The target was the carrier domain of novobiocin biosynthesis protein H from Streptomyces niveus. Its site was a largely helical surface that combined hydrophobic and polar side chains, and the binder was a nanobody (VHH).

Target sequence: GPRTPAEKVLCDIFRDLFDLVEIDVRSNFFEMGGNSILAVDLIQRAQEAGLTLMPRTVIDHPTIEQLAAIATLEE

Starting nanobody: EVQLVESGGGLVQPGRSLTLSCAASGSISDDDVYGWYRQAPGKQRELVAAIIDGSTLYADSVKGRFTISRDNAKNSIYLQMNSLRPEDTALYYCARFDWDDPNGFYWGQGTQVTVSS

This is the structural model for those sequences.
């Protein structure tokens, strides 16, 4: 399960984007059926929750665990 | 160096239709995502519709009512909004998302849509 505030936020977003009850922080966004359009929605939802993700970051680091480690929290 | 200019907003009665237009300037890549976001008073901005090449995605609240389209010859993005409801009232933003740019999210200034009886 999620271990950090950033992982919790991203888990909620991933569950909502993929209409899932449970999600593994190691699941790959693109292997789950993510695409460029959903990635834009992910970035927007994260930004509204106080996490800044650059577009390149999602491509290069497609799991919750990886994104949470890189994301910049904003107040 | 892309600029985005929205138009087509206005005051309409529930059940009516509007078409929003977004004129993009500069060179535009077919690989970029274009879309419409909206922000209602006191709420956060939300994705309404997006298009890349020929693939589309819609927010659940607008599926079956809104249609996004792109005219490559005019470098323009459209949002056809049918069966409008009061909850569709918002400032609607055109957006471009450039995957290769660190500042890859570009916004227009927005066009107001007000649905009121």
């Amino acid at each position: 399960g999620p271990r950090t505030p950033a992982e919790k936020v991203l888990c909620d977003i991933f569950r909502d984007l993929f209409d899932l009850v449970e999600i593994d922080v190691r699941s790959n966004f693109f292997e789950m059926g993510g695409n460029s359009i959903l990635a834009v929605d992910l970035i927007q939802r994260a930004q509204e929750a106080g996490l800044t993700l650059m577009p390149r970051t999602v491509i290069d680091h497609p799991t919750i665990e990886q994104l949470a480690a890189i994301a910049t929290l904003e107040e | 160096e892309v600029q985005l200019v929205e138009s087509g907003g206005g005051l309409v009665q529930p059940g009516r239709s509007l078409t929003l237009s977004c004129a993009a300037s500069g060179s535009i890549s077919d690989d970029d995502v274009y879309g419409w976001y909206r922000q209602a008073p006191g709420k956060q901005r939300e994705l309404v519709a997006a298009i890349i090449d020929g693939s589309t995605l819609y927010a659940d609240s607008v599926k079956g009512r809104f249609t996004i389209s792109r005219d490559n010859a005019k470098n323009s993005i459209y949002l056809q909004m049918n069966s409008l409801r009061p909850e569709d009232t918002a400032l609607y933003y055109c957006a471009r998302f450039d995957w290769d740019d660190p500042n890859g999210f570009y916004w227009g200034q927005g066009t107001q849509v007000t649905v009121s009886s």

The site comprised target residues S36, I37, A39, V40, D41, I43, Q44, Q47, P55, R56 and I59 in helices, and M54 in a loop. Numbering is sequential along each chain and follows no antibody scheme. All structures and binding effects described here were computed, not measured.

Each design was compared with the template, the best design up to that point. The first template was the starting nanobody, which had no reliable placement on the target.

## Design 1: W99F and F105Y

Together, the CDR3 substitutions W99F and F105Y were predicted to improve binding. The nanobody now adopted a defined pose, with F99 against target S36, A39, P55 and I59, and Y105 against target P55. A compact phenyl ring plausibly suited this mostly nonpolar patch, although this comparison did not separate the two substitutions. Both were carried forward.

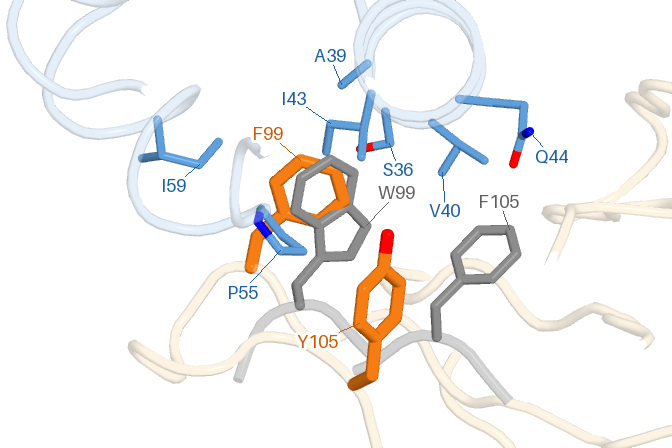
W99F and F105Y, with old side chains in gray, new ones in orange, and target residues including S36, A39, P55 and I59 in blue. Throughout, dashed lines are the polar contacts of just the one model drawn; only those that persist from model to model count as bonds in the text.

## Design 2: V33F and I51L

Predicted affinity decreased with V33F in CDR1 and I51L in CDR2. In the template, V33 lay against target S36 and V40, while I51 only grazed target I37. The variant could not be placed reliably and was discarded. A phenyl ring may have been too large for the valine's space, but I51L could also have contributed.

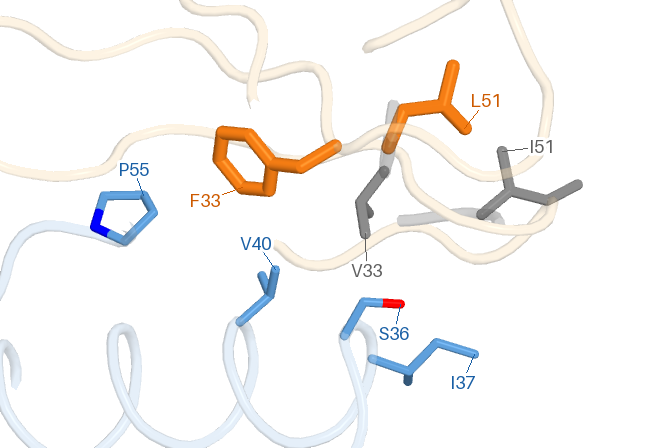
V33F and I51L beside target S36, I37, V40 and P55.

## Design 3: G104S

G104S in CDR3 was predicted to be tolerated, with little change in binding. Glycine had brushed target P55, whereas serine made no consistent contact, and the pose shifted. Binder Y37 gained packing against target P55, and binder Q44 packed against and hydrogen-bonded to target T52. In exchange, binder V33 left target S36, binder L47 left target V40, and the backbone of binder R45 lost its hydrogen bond to target Q47. These changes apparently balanced, and the template was retained.

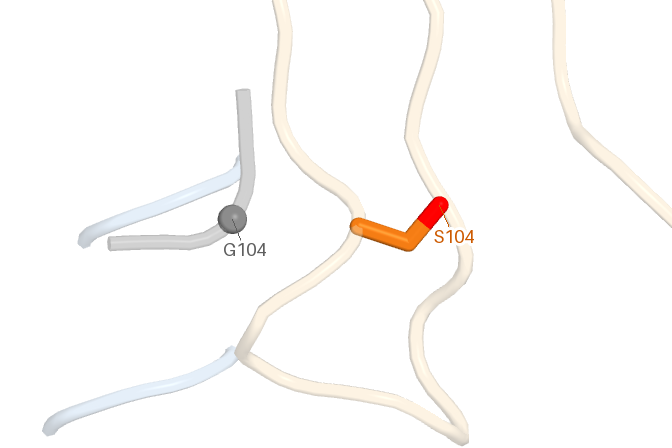
G104S, with the old binder superimposed on the new pose and no target residue close enough to draw.

## Design 4: D98I and N103D

The design carrying D98I and N103D in CDR3 was predicted to bind more weakly. It had no dependable pose and was set aside. D98 had made only marginal contact with target P55, and N103 with target M54 and P55, so direct contacts did not explain the loss.

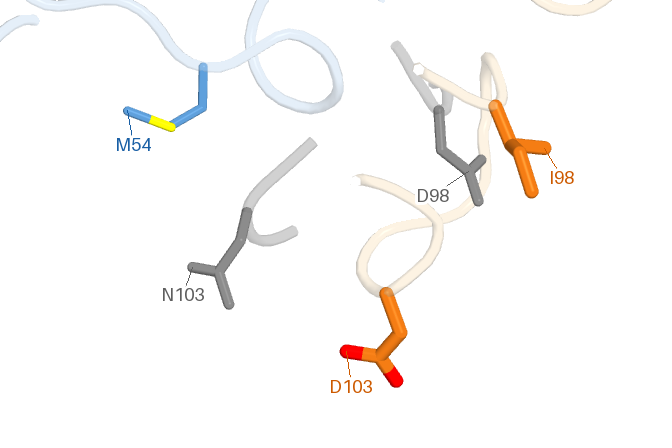
D98I and N103D near target M54, with the variant superimposed on the template's pose.

## Design 5: F99W

The reversion F99W was predicted to be severely damaging. F99 had nestled against target S36, A39, P55 and I59, but with tryptophan no defined pose remained, even though binder Y105 was still present. This isolated the importance of position 99 and suggested that the larger indole ring fitted the patch poorly. F99 was kept.

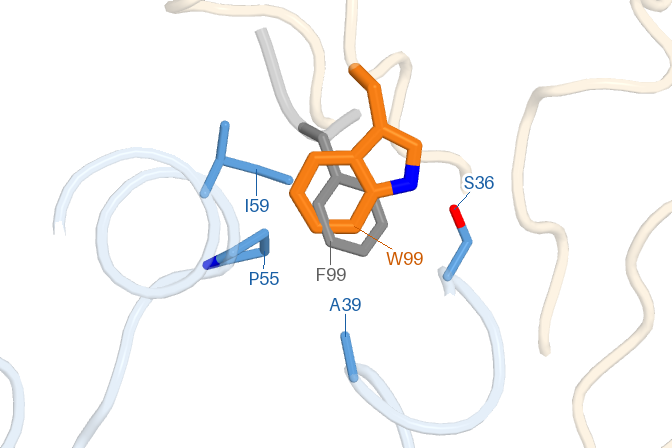
F99W among target S36, A39, P55 and I59, with the variant superimposed on the template's pose.

## Design 6: I52W and D100E

For I52W in CDR2 combined with D100E in CDR3, the predicted effect was strongly negative. I52 had rested on target I37, and D100 had lightly touched target R56. The variant lacked a reliable pose and was dropped. Crowding by tryptophan was one possible cause, though its effect could not be separated from that of the longer acidic side chain.

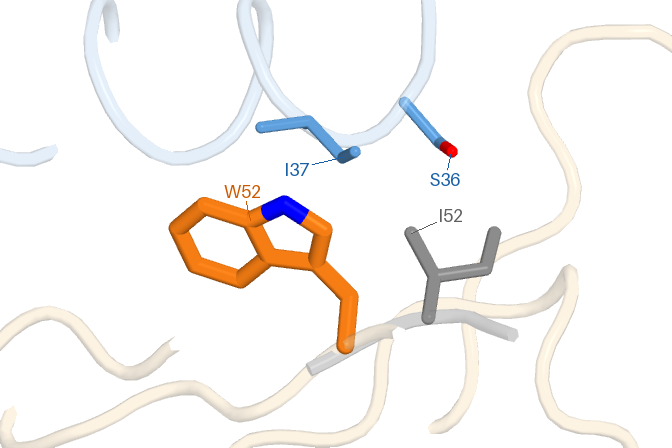
I52W beside target S36 and I37.

## Design 7: F97I

Predicted affinity increased greatly with F97I in CDR3. Phenylalanine had contacted target V40, I43 and P55, and isoleucine retained V40 and P55. Elsewhere, binder F99 gained packing against target V40, and binder Q44 against target Q47. The smaller, branched side chain may have let its neighbors settle closer while keeping the interface hydrophobic. This design became the template.

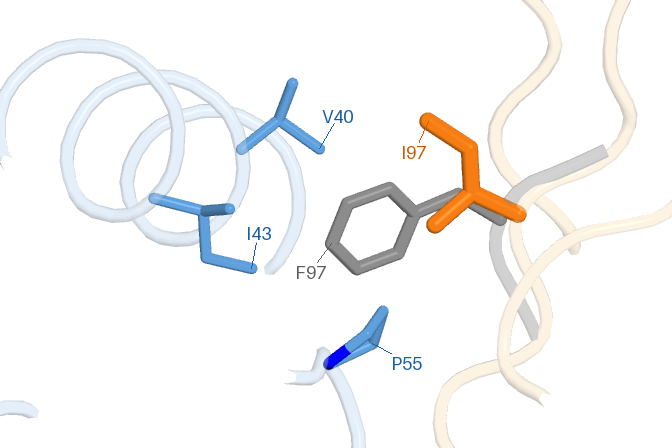
F97I with target V40, I43 and P55.

## Design 8: V33H and G104V

V33H and G104V were together predicted to impair binding severely. V33 had sat against target S36 and V40, and G104 had skimmed target M54 and P55, but the variant could not be positioned with confidence. A larger, polar histidine may have matched target V40 poorly, or valine may have strained the loop where glycine had been. Neither substitution was kept.

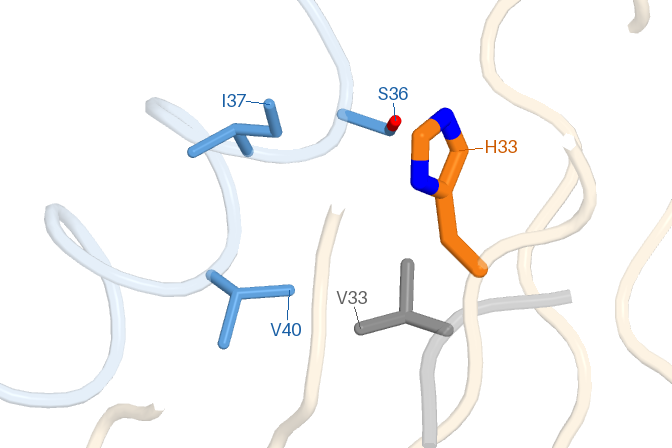
V33H with target S36, I37 and V40.

## Design 9: G104S with I97 present

On the newer template, G104S left predicted affinity essentially unchanged. Where glycine had only brushed target M54 and P55, serine packed against P55 and hydrogen-bonded to the backbone of target R56. However, binder I97 lost its contact with target V40, which may have offset the gain. The template kept G104.

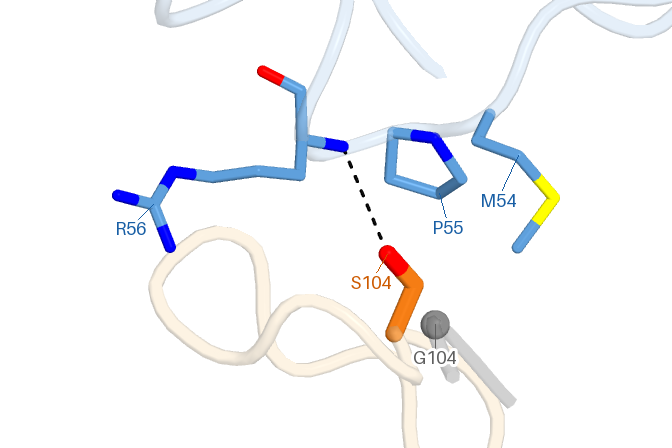
G104S with target M54, P55 and R56.

## Design 10: L57Q and F99R

With L57Q in CDR2 and F99R in CDR3, the nanobody was predicted to bind far more weakly. L57 had covered target I37, V40 and D41, and F99 had covered target S36, A39, V40, P55 and I59. No reliable pose survived, and the design was discarded. Polar and charged groups probably suited these largely nonpolar surfaces poorly, although each substitution's share was unknown.

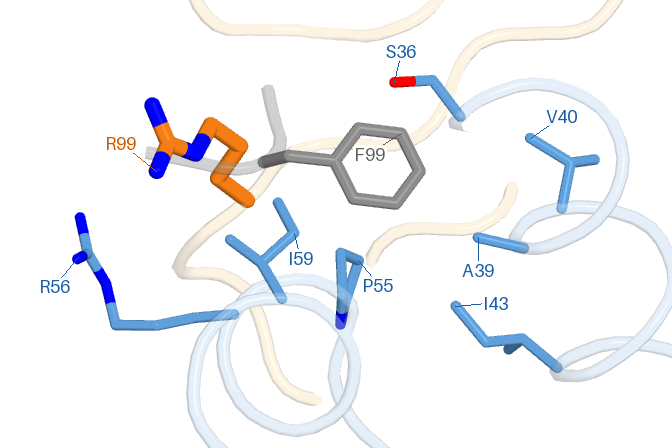
F99R among target residues including S36, A39, V40, P55 and I59.

## Design 11: L57M

L57M had a negative predicted effect. Methionine preserved leucine's contacts with target I37 and D41 but not with V40, and the backbone hydrogen bond from binder D100 to target R56 was also lost. Since both side chains are hydrophobic, leucine's branched shape appeared to matter. L57 was retained.

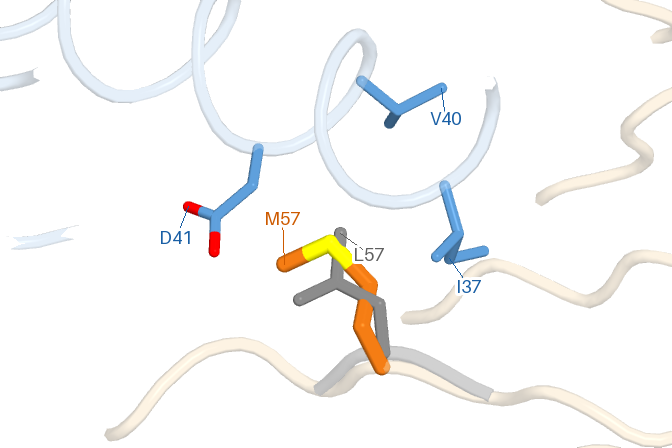
L57M with target I37, V40 and D41.

## Design 12: D98E and P102I

The CDR3 pair D98E and P102I was predicted to be roughly neutral. Either acid at position 98 only grazed target P55. I102 kept proline's faint contact with target M54 and added an equally faint one with R56, while binder V33 lost its packing against target V40. The peripheral location of both substitutions probably limited their effect, and neither was adopted.

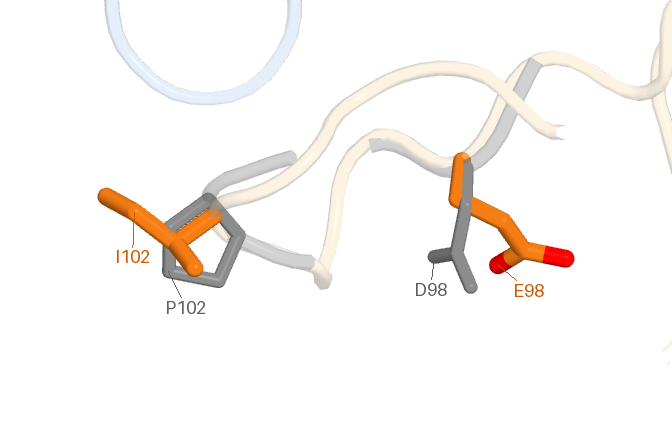
D98E and P102I, with no target residue close enough to draw.

## Design 13: I28L and P102E

Combining I28L in CDR1 with P102E in CDR3 was predicted to be advantageous. Position 28 had no consistent target contact before or after. P102 had lightly touched target M54, and E102 lightly touched both M54 and R56, so the contacts did not readily explain the gain. Attraction between glutamate and the positively charged target R56 was plausible, as was an indirect effect of L28 on CDR1. Both substitutions entered the template.

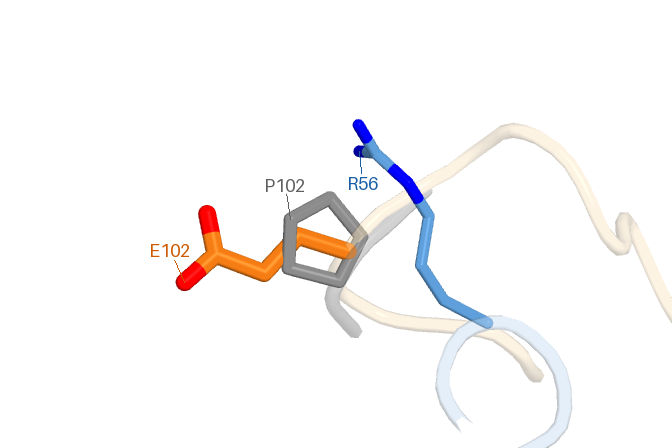
P102E near target R56.

## Design 14: G104Y

Predicted affinity decreased sharply with G104Y. Glycine had just reached target P55, whereas tyrosine packed against M54, P55 and R56, and binder I97 lost its own contact with P55. Given that serine had been tolerated, the bulky ring may have disturbed the seating of CDR3 at a cost that its new contacts could not repay. The template was unchanged.

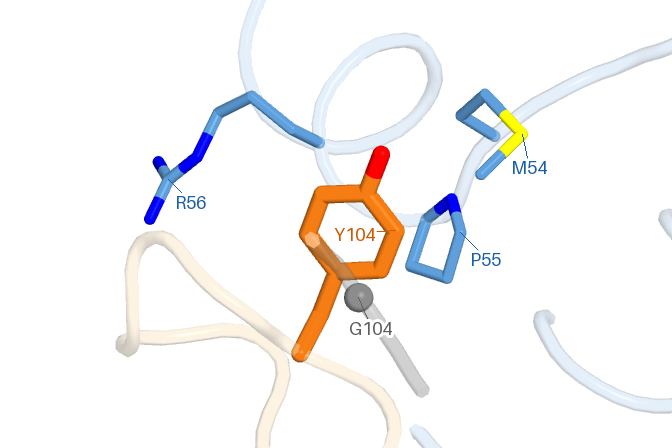
G104Y with target M54, P55 and R56.

## Design 15: S55R

S55R in CDR2 made no appreciable difference to predicted binding. Serine had brushed target I37, and arginine brushed N35 and I37. The long, charged side chain probably remained mostly in solvent at the rim of the interface. It was not carried forward.

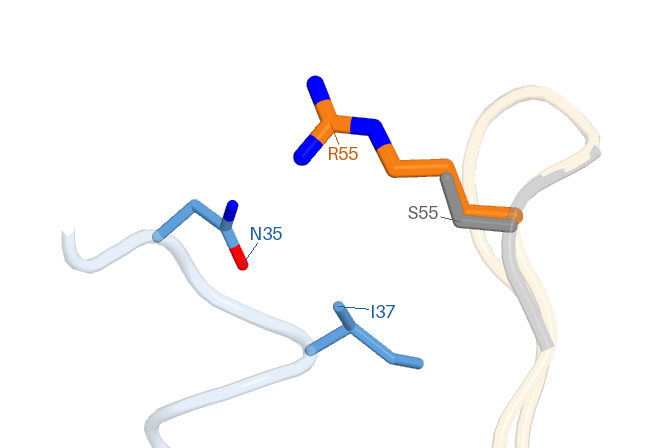
S55R near target N35 and I37.

## Design 16: I52Q and D98S

I52Q and D98S were predicted to be tolerated, without a clear gain. Glutamine lay against target I37 as isoleucine had, S98 kept the marginal contact with target P55, and binder A50 gained packing against target I37. Position 52 therefore did not seem to require a strictly hydrophobic residue, nor position 98 a charge. The template was retained.

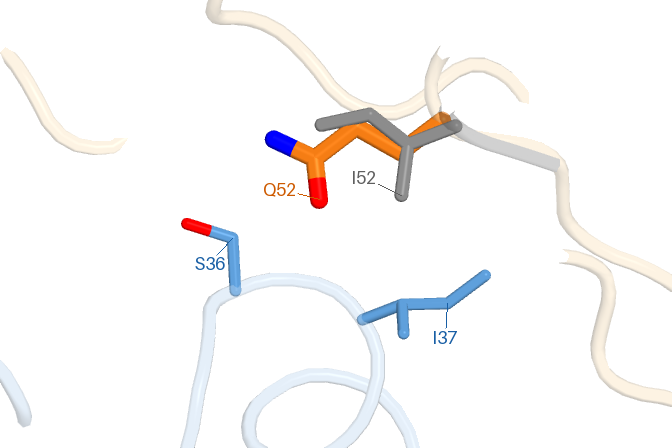
I52Q beside target S36 and I37.

## Final design and target preferences

Design 13 was the best overall, carrying I28L, F97I, W99F, P102E and F105Y. It had a confidently modelled interface and was predicted to bind far more tightly than the starting nanobody.

Final sequence: EVQLVESGGGLVQPGRSLTLSCAASGSLSDDDVYGWYRQAPGKQRELVAAIIDGSTLYADSVKGRFTISRDNAKNSIYLQMNSLRPEDTALYYCARIDFDDENGYYWGQGTQVTVSS

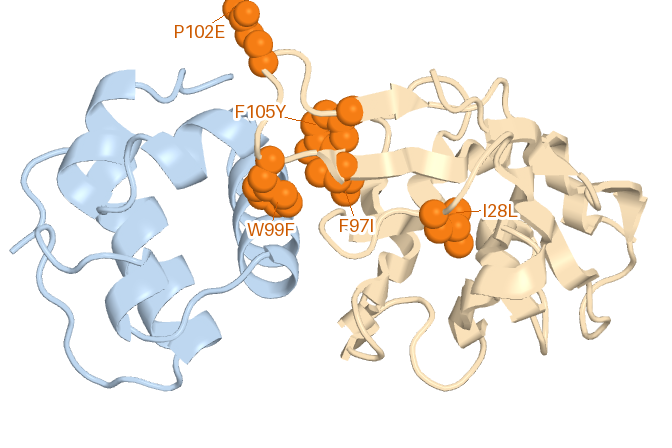
The final complex, with the target in pale blue, the binder in pale orange, and side chains that differ from the start as orange spheres.

The predictions favored closely fitted hydrophobic side chains over target I37, V40, P55 and I59. Single substitutions gave the clearest preferences in the binder: phenylalanine over tryptophan at 99, isoleucine over phenylalanine at 97, and leucine over methionine at 57. Around this core, binder V33 met target S36 and V40, binder I52 met target I37, and binder Y105 met target M54 and P55.

The framework also contributed, with binder Q44 against target Q47 and binder L47 against target V40 and Q44. Backbone hydrogen bonds linked binder R45, L47 and D100 to target Q47, Q44 and R56, respectively. At the rim, binder position 55 accepted arginine, position 104 suited glycine or serine, and glutamate at 102 was possibly helpful.

The predictions argued most clearly against extra bulk at binder position 99 and a large ring at 97 or 104. Less certainly, because the substitutions were paired, they disfavored larger residues at 33, tryptophan at 52, polar or charged residues at 57 and 99, and D98I combined with N103D. Overall, they favored a snug fit to the nonpolar patch over larger side chains that merely added contacts.